Antibody Fv variants against a bacterial lipoyl-binding domain

The binder covered a surface made of strands, the loops joining them and a short stretch of helix, where phenylalanines lay among many charged side chains. The target was a bacterial lipoyl-binding domain-containing protein, and the binder an antibody Fv. Binding was never measured; all structures and outcomes here were computed.

Target: MSLIEVRVTFQTFEAEKAEAKFKVLKILVSAGQHVRKDEALFEIETEKATFDFESPADGAVKEIFLKEDPEQEHPHGTTFCTIEVSP

Starting design: VH: DVKLQESGGGSVKLGGSLKLSCVVSGFKISKRLMSWVRQTPEKRLELVAVISPKKDKQYYPDNVKGRFTISRDNAENTLYLQMSSLKSEDTALYYCARLDQQIASFEYWGQGTSVTVSS VL: DIQLTQSPASLAVSLGQRATISCRASQSLLYDGEDYLHWYQHKPGQPPKLLIKYASTLVSGVPARFSGSGSGTDFTLNIHPVEEEDTATYYCQHNRNDTLTFGGGTKLEIK

In silico complex, binder last:
Amino acid sequence: MSLIEVRVTFQTFEAEKAEAKFKVLKILVSAGQHVRKDEALFEIETEKATFDFESPADGAVKEIFLKEDPEQEHPHGTTFCTIEVSP
Amino acid sequence: DVKLQESGGGSVKLGGSLKLSCVVSGFKISKRLMSWVRQTPEKRLELVAVISPKKDKQYYPDNVKGRFTISRDNAENTLYLQMSSLKSEDTALYYCARLDQQIASFEYWGQGTSVTVSS
Amino acid sequence: DIQLTQSPASLAVSLGQRATISCRASQSLLYDGEDYLHWYQHKPGQPPKLLIKYASTLVSGVPARFSGSGSGTDFTLNIHPVEEEDTATYYCQHNRNDTLTFGGGTKLEIK
Repeated sequence: MSLIEVRVTFQTFEAEKAEAKFKVLKILVSAGQHVRKDEALFEIETEKATFDFESPADGAVKEIFLKEDPEQEHPHGTTFCTIEVSP
Repeated sequence: DVKLQESGGGSVKLGGSLKLSCVVSGFKISKRLMSWVRQTPEKRLELVAVISPKKDKQYYPDNVKGRFTISRDNAENTLYLQMSSLKSEDTALYYCARLDQQIASFEYWGQGTSVTVSS
Repeated sequence: DIQLTQSPASLAVSLGQRATISCRASQSLLYDGEDYLHWYQHKPGQPPKLLIKYASTLVSGVPARFSGSGSGTDFTLNIHPVEEEDTATYYCQHNRNDTLTFGGGTKLEIK
């Protein structure tokens, strides 16, 4: 068993990654929920796009660190949740 | 199955215009980052346009900015590239491609449509 | 902008041997623990295909004889053992910053 951090990374075309921000519009999963790779975790808004941010792995969501808040900005690379994966 | 099919290529004079189309099946282009990538006669690959999901914001590298316009018709699930003021360096095979939002790799591509710009 | 220089421009490799393709970046592609470099295969008559993401992570469905290594500015794609179907041009691509650019390509032929 191991925990991975699901860090929120995305491409921006007019900003460096260190300067890019995102918002969490809607959370689509709950702590304890099993997710598959590519399953939507939350609806993300960036400067250029709104889309569903997808899980990088199969596993169980352990802790979600961000809240639905269309006014709260977070830096690129902020951890959204942890996922427990089987070795 | 995912399928991207480009059309609209051909021969055009310097300074001319051409509109490329890409009909997509297997996913909704309104929900994805869509792009045009070209392969030059020297076999180099170059990104030429990106359009974002839902906000329809557009990105162009400097060498085509102001001359190319990417757009889409969500009802027809079709991506477009309007090219104008064409230059010899715009001669290429033009691919329609889906760009992954998180990884920024190009995972699905069409077969390409050829554009030749001649004097 | 970050330039990607691939070498060699072409190579011929005997069936079953190792092909080694290099990609060098003019600036580091490492950011926050990840190398923002990806590898593609472009076979004649087919669209390009993603092989490797983040320098070394093999894409699902890609044969294990493909592998990627390197970090920072120097990256390598290895194919071992080389098979006849591997005849293609191989490209690296980065997205370390706000641009996406490709290397110039390496043509692999099986001799």

Numbering runs sequentially along each chain, without an antibody numbering scheme. Binder residues are marked HC (heavy chain) or LC (light chain), and unmarked residues belong to the target. Each variant was made from, and compared with, the best design so far.

The first variant combined HC Q to S at position 102 with LC Y to H at position 31. Its predicted interaction with the target suffered badly. HC Q102, in CDR-H3, had rested on F53 and hydrogen-bonded to the E54 backbone. LC Y31, in CDR-L1, had covered K17 and A18 and bonded to the A18 backbone. Both replacements were smaller and may have fallen short, but the model could not place this variant reliably.

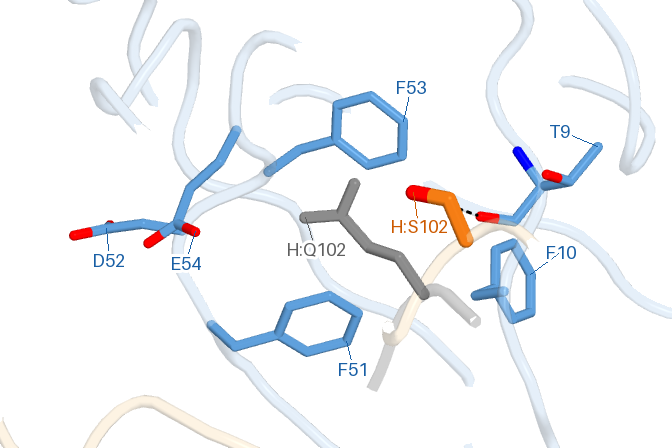
HC Q to S at position 102 near target F53 and E54, with the old side chain gray, the new one orange and target residues blue. Here and below, any dashes link polar atoms that lie close in one sampled model; the description keeps to bonds found in a majority of the models.

After HC Y to R at position 59 and LC N to H at position 97, the binder was predicted to bind more loosely. HC R59 kept the tyrosine's contact with F13 and added a hydrogen bond to its backbone. LC H97, however, only grazed Q11 and K17, whereas the asparagine's backbone had bonded to Q11.

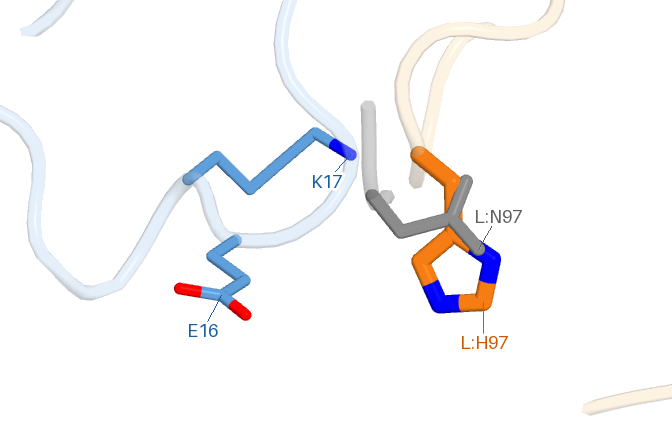
LC N to H at position 97, with target E16 and K17.

Modeling suggested that, upon LC E to F at position 34 and LC S to T at position 60, the binder gained affinity. Neither old residue had a lasting contact. LC F34 lay against R7 and T9, while LC T60 only brushed K37 and D38. LC Y54 also gained a hydrogen bond to T9. An aromatic ring suits the flat face of an arginine, making LC F34 the likelier contributor, though it was not tested alone. This became the best design so far.

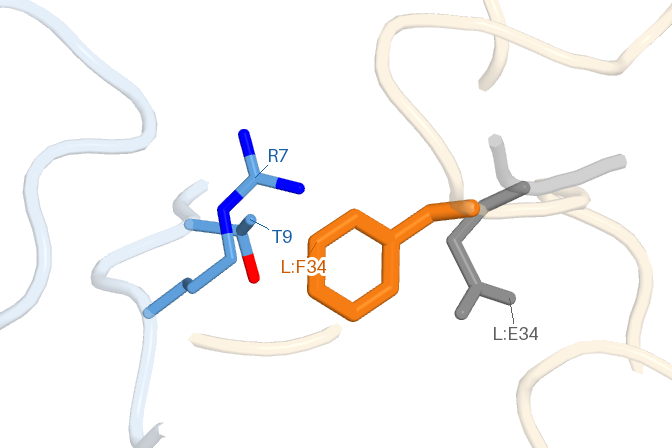
LC E to F at position 34, with target R7 and T9.

With HC P to V at position 53 and LC L to Y at position 100, the predicted interaction suffered greatly. HC V53 stayed on A49 and added a backbone hydrogen bond with K48. LC Y100 stayed on F13 and bonded to Q11, but LC N95 lost its own bond to Q11. The tyrosine may have displaced a better partner, or CDR-H2 may have needed the stiffness of proline.

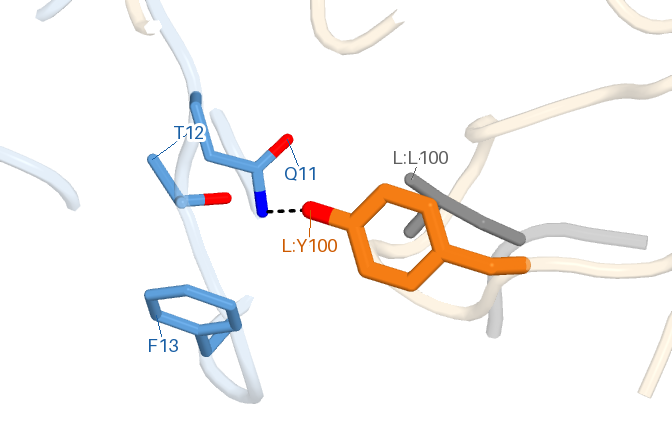
LC L to Y at position 100, with target Q11, T12 and F13.

After HC L to V at position 33 and LC Y to L at position 31, the computed binding was looser. HC V33 lost the leucine's faint contact with F13. LC L31 still met K17 but no longer reached A18, and it had no hydroxyl for the backbone bond. The neighboring salt bridge from LC D32 to R7 disappeared too.

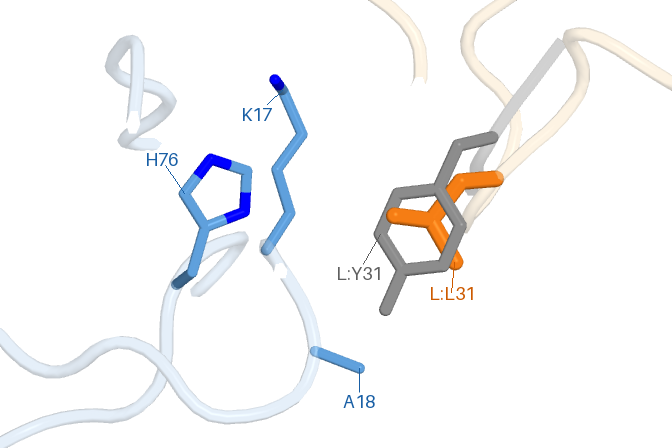
LC Y to L at position 31, with target K17, A18 and H76.

Upon HC S to G at position 52 and LC D to P at position 32, modeling suggested a large loss of affinity. HC G52 gave up the serine's contact with K48. LC P32 kept a backbone hydrogen bond to R7 but could not form the salt bridge. Glycine loosens a backbone and proline restricts it, so loop shape may also have mattered.

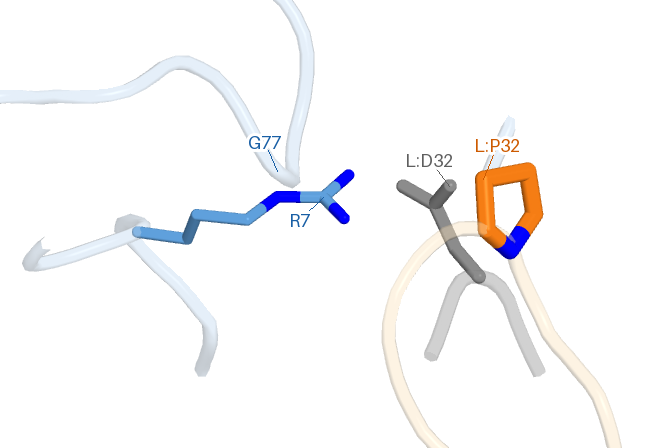
LC D to P at position 32, with target R7 and G77.

Another variant carried HC S to G at position 52, LC Y to E at position 31 and LC Y to F at position 54. The modeled interaction suffered severely. HC G52 again missed K48, and LC F54 lacked the hydroxyl that had bonded to T9. LC E31 formed a salt bridge with K17, but the tyrosine's cover of K17 and A18 was gone, and LC Y36 left K17 as well.

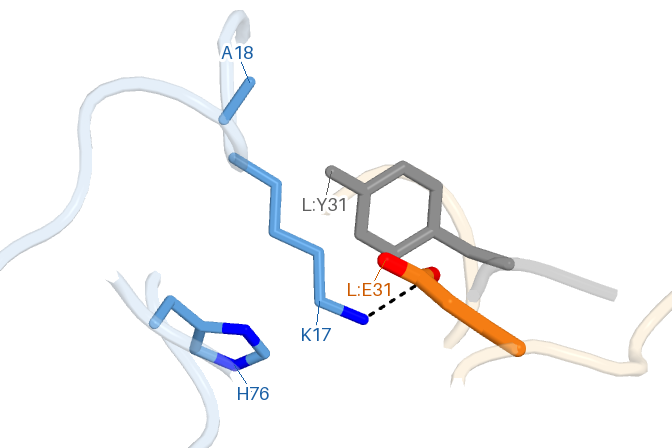
LC Y to E at position 31, with target K17, A18 and H76.

After HC S to A at position 52 and HC K to L at position 54, the binder was expected to bind about as before. HC A52 touched K48 as the serine had. HC L54 remained against K48 and A49 but lost the lysine's salt bridge with E45 and its bond to the T46 backbone, suggesting that these were dispensable. The mutations were not kept.

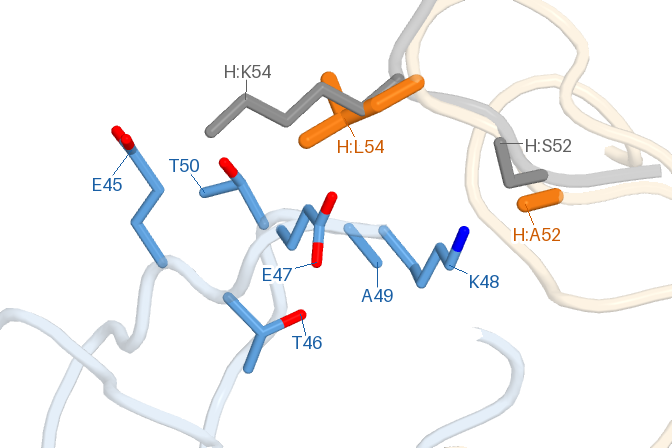
HC S to A at position 52 and K to L at position 54, with target E45, T46, K48 and A49.

Modeling suggested that, upon HC K to D at position 55, the binder retained its affinity. The lysine had touched E45 in the starting design, but here neither it nor the aspartate engaged the target, which probably explained why reversing the charge mattered little. The lysine stayed.

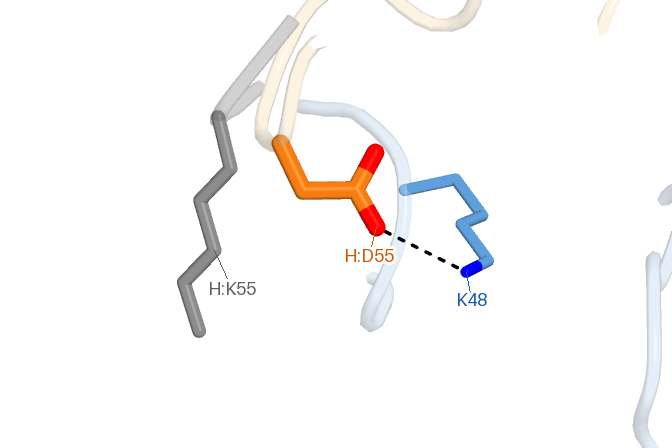
HC K to D at position 55, with target K48.

With HC L to M at position 99 and HC Q to R at position 102, the predicted interaction suffered heavily. HC M99 met F13 as the leucine had. HC R102 preserved the contacts with F53 and E54 and added a backbone bond with F10. Elsewhere, the salt bridge from HC K57 to E47 and the bond from LC N97 to Q11 were lost, but the contacts did not account for so large a drop.

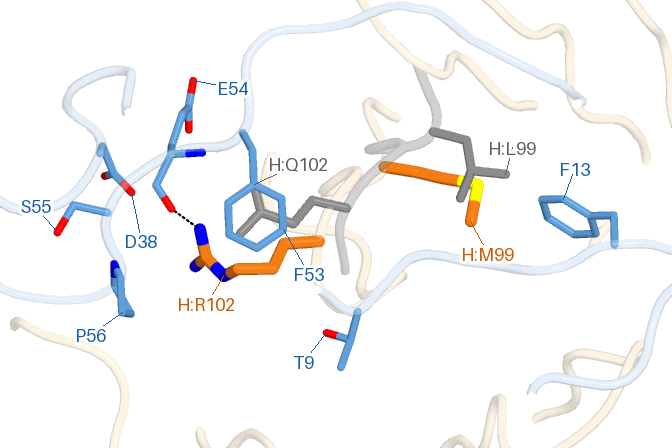
HC L to M at position 99 and Q to R at position 102, with target F13, F53 and E54.

After HC K to N at position 54 and HC I to T at position 103, the binder was predicted to bind tighter. HC N54 sat against T50 and hydrogen-bonded to its backbone, while HC K55 took over the old lysine's contacts with E45, T46 and K48. Neither residue at HC position 103 engaged the target. The short amide may have let the two CDR-H2 neighbors each find a partner. Both mutations were carried forward.

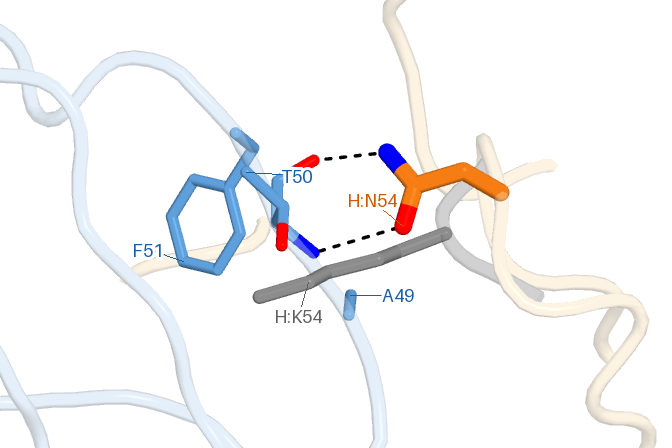
HC K to N at position 54, with target A49, T50 and F51 and the old binder overlaid on the new pose.

Upon HC Y to W at position 59 and LC Y to R at position 31, the binder lost much of its modeled affinity. HC W59 stayed on F13 and bonded to its backbone, although HC N54 came away from T50. LC R31 only skimmed T9, F10, K17 and H76 instead of covering K17 and A18. A positive charge was plausibly a poor neighbor for K17.

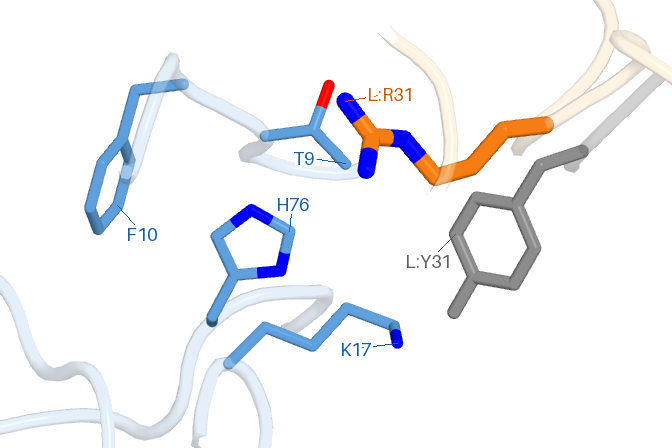
LC Y to R at position 31, with target T9, F10, K17 and H76 and the old binder overlaid on the new pose.

With HC L to F at position 33, the predicted interaction benefited. The leucine, in CDR-H1, had no stable contact by this stage, whereas the larger ring reached A49, probably filling a gap. The backbone bond from LC N97 to Q11 also returned. This lone mutation gave the new best design so far.

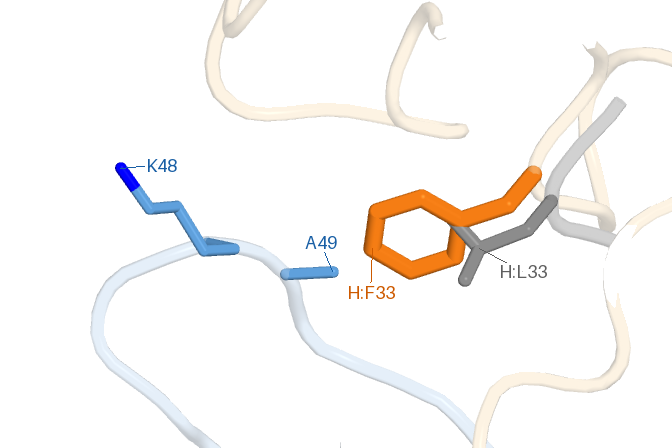
HC L to F at position 33, with target K48 and A49.

After HC A to G at position 104, LC D to N at position 32 and LC T to P at position 99, the computed binding was tighter. HC G104 had less contact with Q11 than the alanine, and LC P99 lost the threonine's slight touch there. LC N32 kept the backbone bond to R7 and replaced the salt bridge with a hydrogen bond. LC D98 gained a bond to the E14 backbone. The contacts offered no clear cause for the gain, and all three mutations were kept.

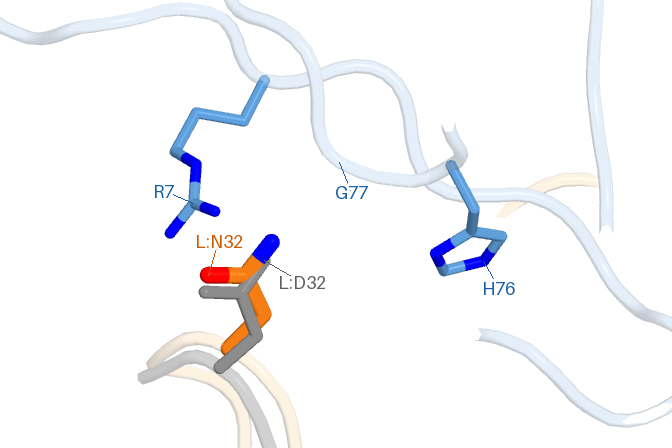
LC D to N at position 32, with target R7, H76 and G77.

Modeling suggested that, upon LC N to A at position 32 and LC Y to S at position 36, affinity fell sharply. LC A32 held R7 only through its backbone. LC S36 scarcely reached K17, on which the tyrosine had rested, and LC Y54 lost its bond to T9. Shortening both side chains probably weakened the hold of CDR-L1.

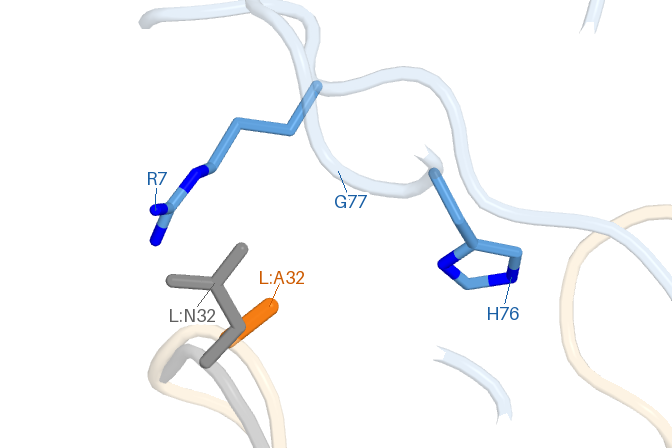
LC N to A at position 32, with target R7, H76 and G77.

With LC R to A at position 96, the predicted interaction suffered. The arginine, in CDR-L3, had only lightly touched E16 and K17, and the alanine brushed K17 alone. LC N32 also lost its side-chain bond to R7. The arginine may have offset the charge of E16 or supported the nearby loops.

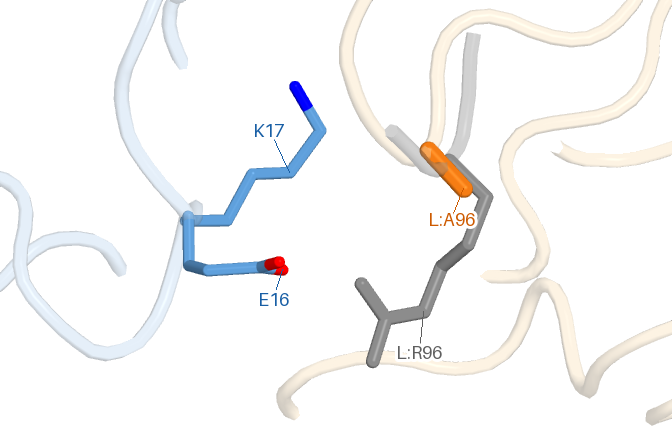
LC R to A at position 96, with target E16 and K17.

The best design overall carried HC F33, N54, T103 and G104, and LC N32, F34, T60 and P99. It was predicted to bind far better than the starting design, with a confidently modeled interface.

Final design: VH: DVKLQESGGGSVKLGGSLKLSCVVSGFKISKRFMSWVRQTPEKRLELVAVISPNKDKQYYPDNVKGRFTISRDNAENTLYLQMSSLKSEDTALYYCARLDQQTGSFEYWGQGTSVTVSS VL: DIQLTQSPASLAVSLGQRATISCRASQSLLYNGFDYLHWYQHKPGQPPKLLIKYASTLVTGVPARFSGSGSGTDFTLNIHPVEEEDTATYYCQHNRNDPLTFGGGTKLEIK

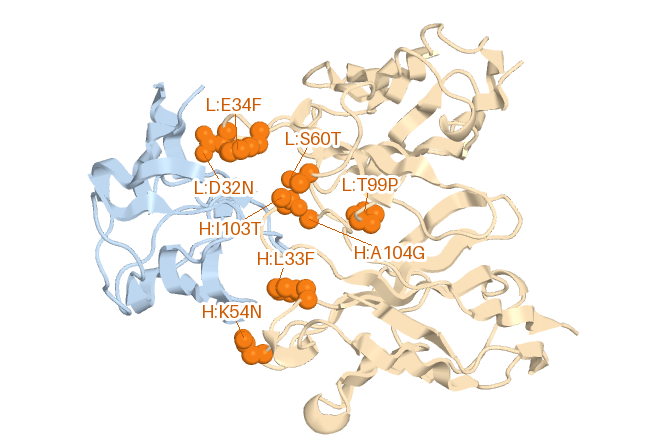
The whole final complex, with the target pale blue, the binder pale orange and side chains that differ from the start as orange spheres.

Overall, the predictions favored aromatic side chains against the target's long basic residues and their small neighbors: HC F33 on K48 and A49, LC F34 on R7 and T9, and LC Y31 and Y36 on K17. F13 was held by hydrophobic HC V50, Y59 and L99. Neutral polar groups supplied hydrogen bonds, from HC N54 to T50, HC Q102 to E54, LC N32 to R7, LC Y54 to T9 and LC N95 to Q11. Positive residues suited the acidic spots, with HC R32 at E54, HC K55 at E45 and LC R96 near E16.

The predictions argued against removing LC R96. They also disfavored replacing LC Y31, HC Y59 or HC Q102, putting glycine at HC position 52, and stripping the polar side chain from LC position 32, although these were only tested alongside other mutations. A new hydrogen bond or salt bridge often came with weaker predicted binding when established contacts were lost in exchange.